# Fitting a two-helix minibinder to an NYN domain

How can a small protein grip a surface that mixes acidic side chains, histidines and exposed hydrophobic groups? It must cover the greasy patches without stranding the polar atoms between them. That is the problem posed by this site on an NYN domain-containing protein from a Candidatus Nealsonbacteria bacterium.

Target sequence: MKYLLLLYLIQPYIDVFIGEEPPDVKKKFAALYKKIVRERYPGFQVVCVFFSKPSEKKEPDLSQKWDIFSLEESYTIEACGVTFADHCDNQTYPKENDILELCPGPIDELIVSGFHFSDCVEKIAKFAHKQGIQVFVDEDLTELFFYGIKMGVPISREASIRRTKKLFRESLLLDFVRENRKGRPWLVQL

Starting binder, 66 residues: MPDLEAMTREELVELANRLYRENNFAIDRLYLEGTEEAAEEMRRVKAQFAANMDQIFARLDELRRQ

Structure prediction before any mutation:
């Protein structure tokens, strides 16, 4: 099975990057994010991971879900085992294997996206790579998307890979991404 | 900020990643606080983060030219 893992698409994280944008721009971002999920990864099972409810660690806390990003019936909706408050207050992280187990059965390919590029996204991608899983990060579907959306993001997977490889900019974000790719095979799709 | 000239490329990248994570936690806590004072502090924290990252990547550029 091929899985697209969407980590922590929650309103607090969204507000940090686009909270000050006009409502129509926010709707456009959510629609474009959804379009990429749908069209770049046909045939992938989408797994949306949220922080856990304080009252029940197995139940996802949807009270903080990115409000205008609709969850399709085909998506699986899962809890990571850690509450948002505990993560923020104590820097608590779920065990990486517990996250991978939210993708049941053999993993033929894993695409990791969501929040945050060099934090939870990195932790899961690195662990999956160490397990021998074919894993990649879709950088356009992390918070890097919110930095790049005004500059155009191609929908097709092939065009996104070509654009990212050829992108040469003097922006801090591009330099940060470029330096991180060195020694991180999950950031380089071939 | 540590002494960037004493750091390897790998150490500089890991410092950048650590500052990125610390900035995210600081911003998240200020967001949850929700006051006007917290919003002002968020702007200051974001500006300081950007300045620190500029220094790290300037140093990485110097190492790349060696």

All structures and binding effects here come from computation, not measurement. Each candidate is compared with its parent, the best design so far.

## The central face and its flanks

Problem: What does N24→Y do in the binder's first helix?

Solution: The predicted effect is strongly negative. N24 rests against target H116, whereas the tyrosine candidate has no reliable pose. The ring may be too bulky for this spot.

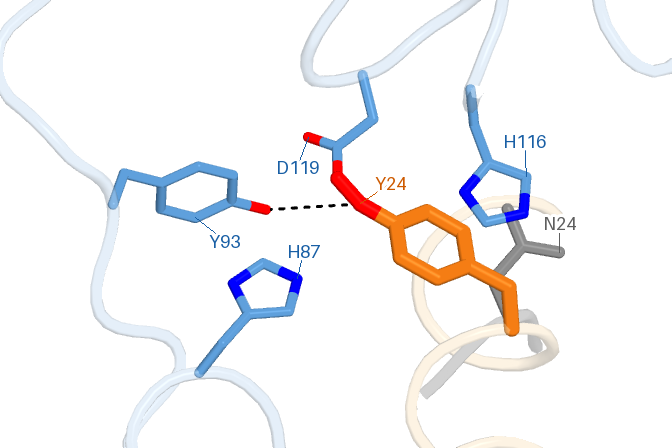
N24→Y near target H87, Y93, H116 and D119, with the old side chain gray, the new one orange and target residues blue. Here and below, any dashes link polar atoms that lie close in one sampled model; the description keeps to bonds found in a majority of the models.

Problem: Can leucine stand in for phenylalanine in the second helix, with F57→L?

Solution: Computed binding goes down. Both side chains touch target F176, but the broader aromatic ring probably covers it better.

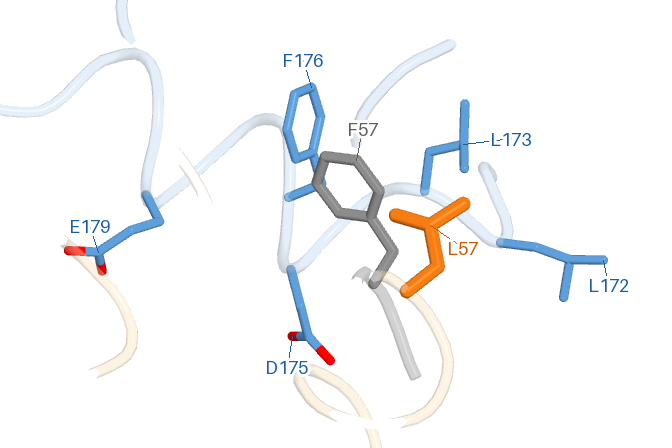
F57→L beside target L172, L173, D175, F176 and E179.

Problem: What about the same swap in the first helix, F25→L?

Solution: Predicted affinity is far lower. F25 lies across target H87, C88, Q91 and Y93, and with leucine the binder's placement becomes uncertain. Hydrophobicity alone seems insufficient.

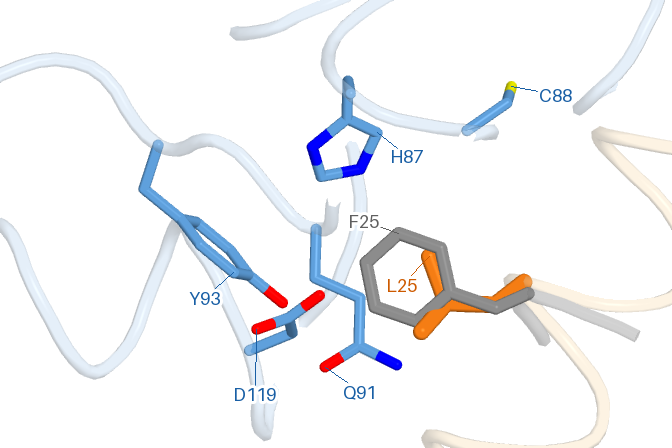
F25→L near target H87, C88, Q91, Y93 and D119.

Problem: How does a shorter, branched side chain fare, with F25→V?

Solution: Computed binding again drops steeply, and no dependable pose emerges. Valine presumably cannot span the patch that the ring covers.

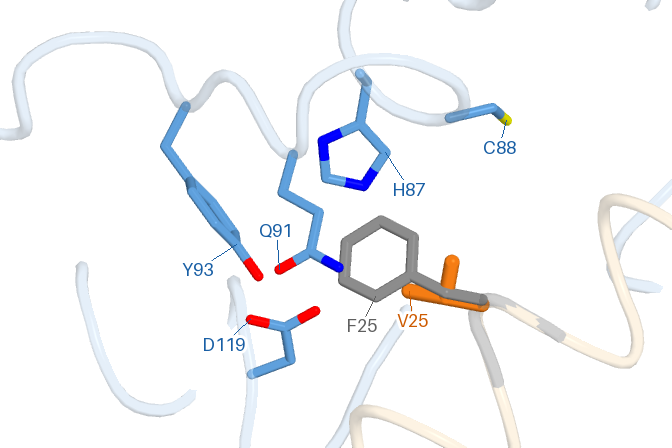
F25→V, laid onto the earlier design's pose, near target H87, C88, Q91, Y93 and D119.

Problem: What follows from Y20→M in the first helix?

Solution: The predicted effect is negative. Y20 leans on target H116 and hydrogen-bonds to E143, while methionine, lacking both ring and hydroxyl, only grazes S118 and E143. A new hydrogen bond from binder D28 to target Y13 evidently does not compensate.

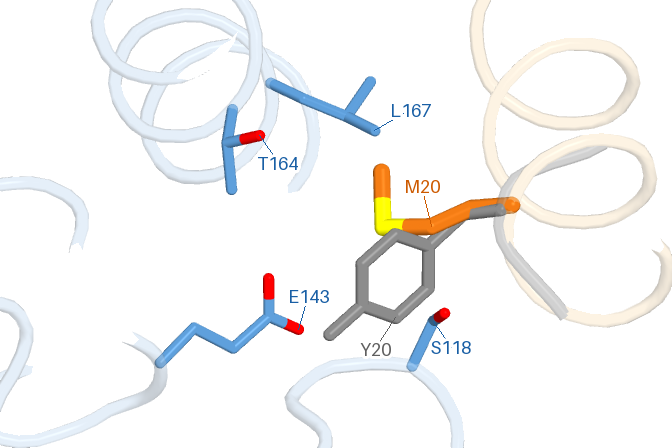
Y20→M near target S118, E143, T164 and L167, with the old binder laid onto the new pose.

## The rim near the target's C-terminus

Problem: What happens when R9→E reverses a charge early in the first helix?

Solution: Predicted affinity is lower. R9 only brushes target E179, yet the glutamate candidate lacks a reliable pose. Repulsion between the two acids is a possible cause.

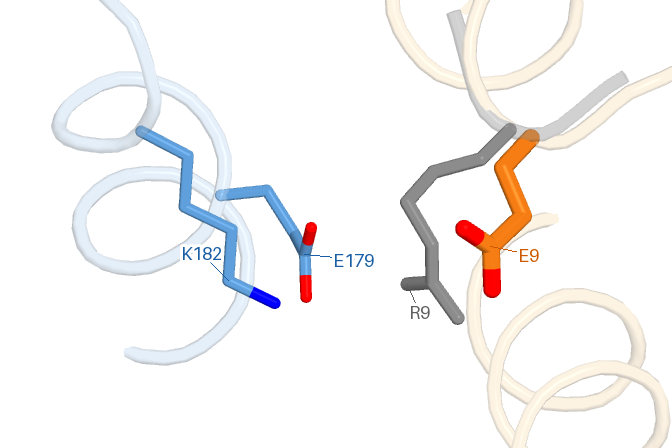
R9→E near target E179 and K182.

Problem: And if D54→L trades an acid for a hydrophobic group in the second helix?

Solution: Computed binding goes up, and this candidate becomes the parent. Neither residue touches the target steadily, so the benefit looks indirect. Binder F57 now also meets target L173, and binder D61 meets L172. Leucine, which favors helices more than aspartate does, may help settle this segment.

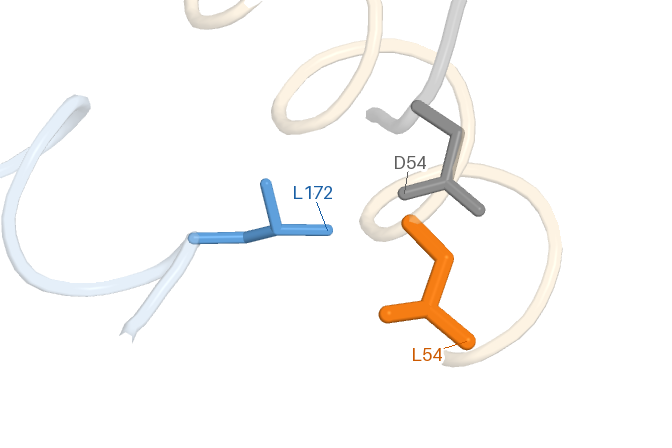
D54→L near target L172.

## Along the first helix

Problem: What comes of removing a side chain, with D28→G?

Solution: Predicted affinity is essentially unchanged, and the parent stays. D28 sits against target F84 and C88, which glycine scarcely reaches. Binder N17 and R21 also lose contacts with target S118, and binder K46 loses its hydrogen bond to the backbone of target V16. The contacts do not explain why this costs so little.

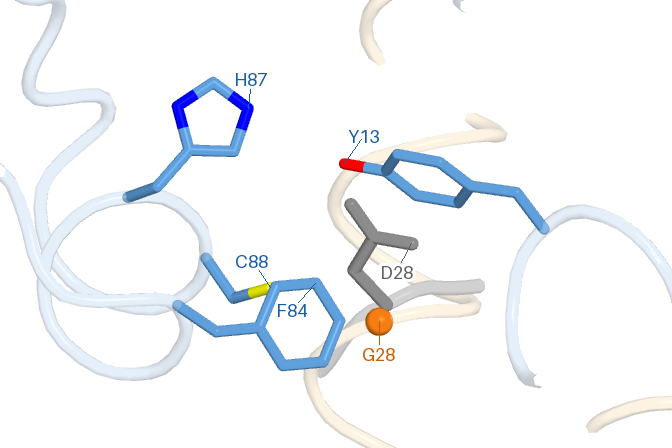
D28→G near target Y13, F84, H87 and C88.

Problem: How does F25→L behave now that the parent carries L54?

Solution: The predicted effect is negative, though less severe than before. Leucine keeps target C88 and Q91 but gives up H87 and Y93, again suggesting that the ring's breadth matters.

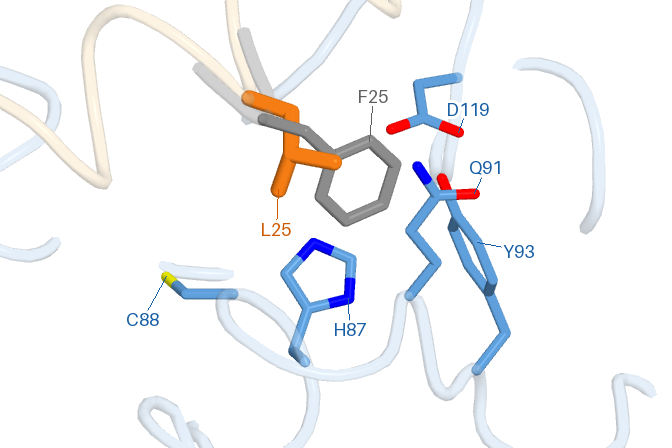
F25→L on the L54 parent, near target H87, C88, Q91, Y93 and D119.

Problem: Does a small polar residue serve at position 24, with N24→T?

Solution: Computed binding falls sharply. Asparagine's contact with target H116 gives way to an uncertain pose. Since threonine and tyrosine both fare badly, bulk cannot be the whole explanation, and the amide's particular shape and polarity may be what fits.

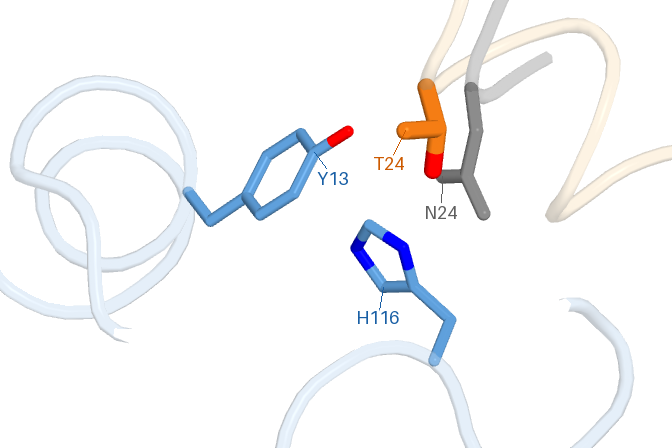
N24→T near target Y13 and H116.

Problem: What does the pair N17→K/D28→G do?

Solution: Predicted affinity is higher, and both swaps carry forward. Like N17, K17 touches target S118 and F176 and hydrogen-bonds to N180. It gives up the hydrogen bond to S118 but adds a salt bridge with E122, despite the like charge of target R184 nearby. G28 again barely reaches target F84 and C88.

Elsewhere, binder Y20 meets target F17, binder N24 hydrogen-bonds to target H116, and binder I27 meets target V16, while binder R21 loses its bond to the S118 backbone. Because D28→G alone is neutral on the same parent, lysine is the likely contributor, although it is never tested without glycine.

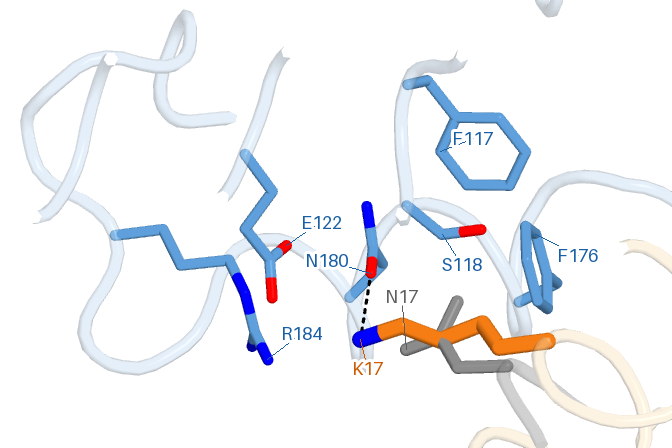
N17→K among target F117, S118, E122, F176, N180 and R184.

Problem: Does moving a side chain's branch point matter, with I27→L?

Solution: The predicted effect is positive, giving a new parent. Both residues lie against target V16, but the pose shifts and binder R43 forms a salt bridge with target E20. Binder Y20 leaves target F17, binder N24 loses its hydrogen bond to H116, and binder K46 no longer packs against V16. Leucine's shape may allow a better overall seating, though these mixed changes single out no cause.

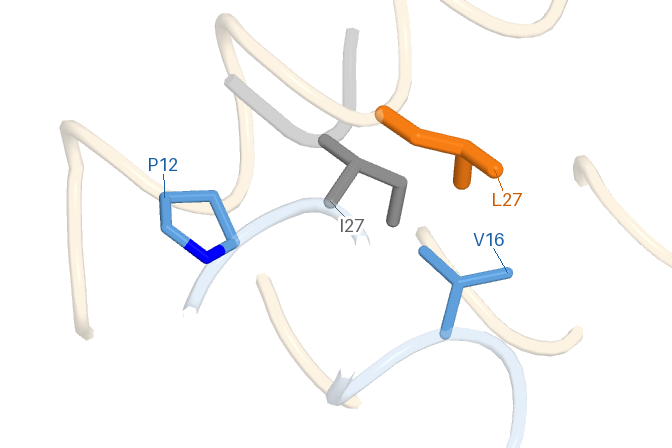
I27→L beside target P12 and V16.

Problem: What does a larger side chain do at position 13, with V13→Y?

Solution: Predicted affinity is much lower. Valine rests on target E179, whereas tyrosine lies against F176 and N180 and hydrogen-bonds to N180. These seemingly useful contacts do not explain the drop, though the ring might crowd an area that binder K17 also uses.

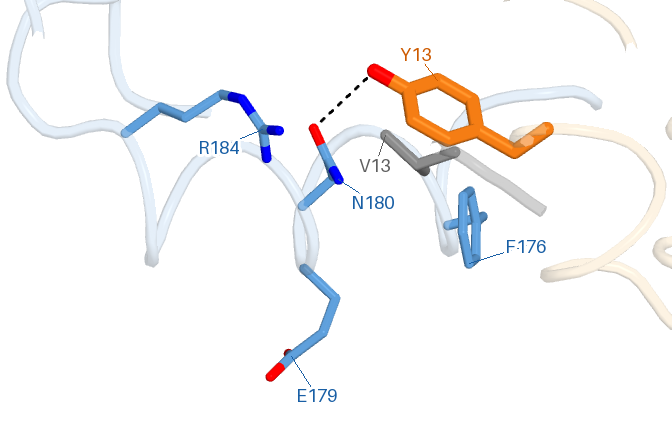
V13→Y near target F176, E179, N180 and R184.

## The second helix and the cysteine patch

Problem: What is the effect of K46→L in the second helix?

Solution: Computed binding goes down a long way. K46 donates a hydrogen bond to the backbone of target V16. Leucine cannot do this and hardly touches V16. The pose also shifts, and binder R43 loses its salt bridge with target E20, so lysine probably helps position this helix.

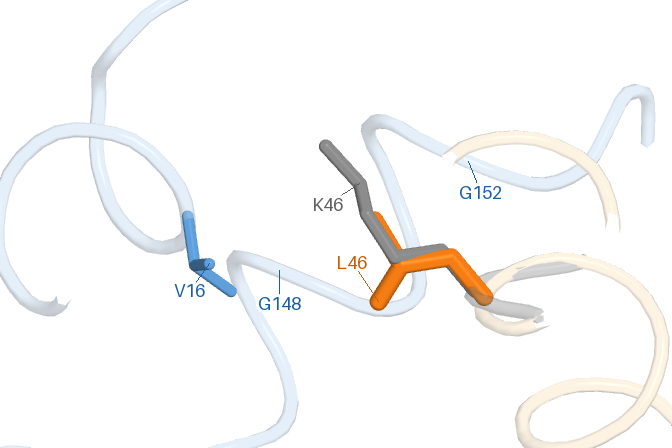
K46→L near target V16, G148 and G152, with the old binder laid onto the new pose.

Problem: What if one ring is removed and another added, with F25→A/L54→F?

Solution: Predicted affinity is lower. Alanine keeps only target C88 from the patch that F25 covers. L54 just brushes target L172, and F54 finds no steady partner. The loss fits the other swaps at position 25, but the two effects cannot be separated here.

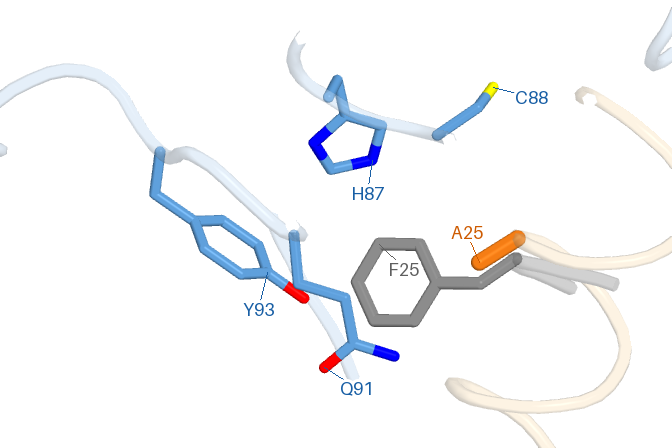
F25→A near target H87, C88, Q91 and Y93.

Problem: What does R43→N do in the second helix?

Solution: Computed binding holds about level, and the parent stays. The salt bridge with target E20 disappears, and asparagine makes no lasting target contact. That bridge appears dispensable, so its loss is unlikely to explain the K46→L result.

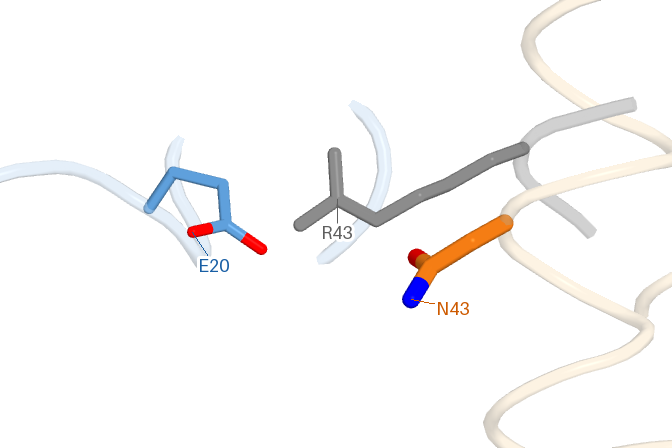
R43→N near target E20.

## The assembled interface

The best design carries N17→K/I27→L/D28→G/D54→L. Its predicted affinity is far higher than the starting binder's, and its interface is modelled with confidence.

Final sequence: MPDLEAMTREELVELAKRLYRENNFALGRLYLEGTEEAAEEMRRVKAQFAANMLQIFARLDELRRQ

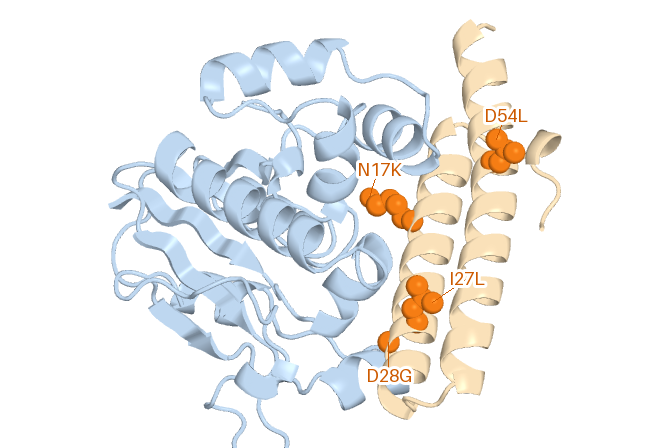
The final complex, with the target pale blue, the binder pale orange and side chains that differ from the start as orange spheres.

What does this target want from a binder? The predictions favor broad aromatic side chains at three places: F25 across target H87, C88, Q91 and Y93, Y20 against H116 with a hydrogen bond to E143, and F57 on L172 and F176. They favor asparagine at binder position 24 beside target H116, lysine at 46 reaching the V16 backbone and, with glycine at 28, lysine at 17 reaching E122. Leucine is preferred over isoleucine at 27, and over aspartate at 54, where it seems to act indirectly.

The predictions argue against shrinking those aromatics, putting tyrosine at 13 or 24, threonine at 24 or glutamate at 9, and trading the lysine at 46 for leucine. Positions 28 and 43 look more forgiving.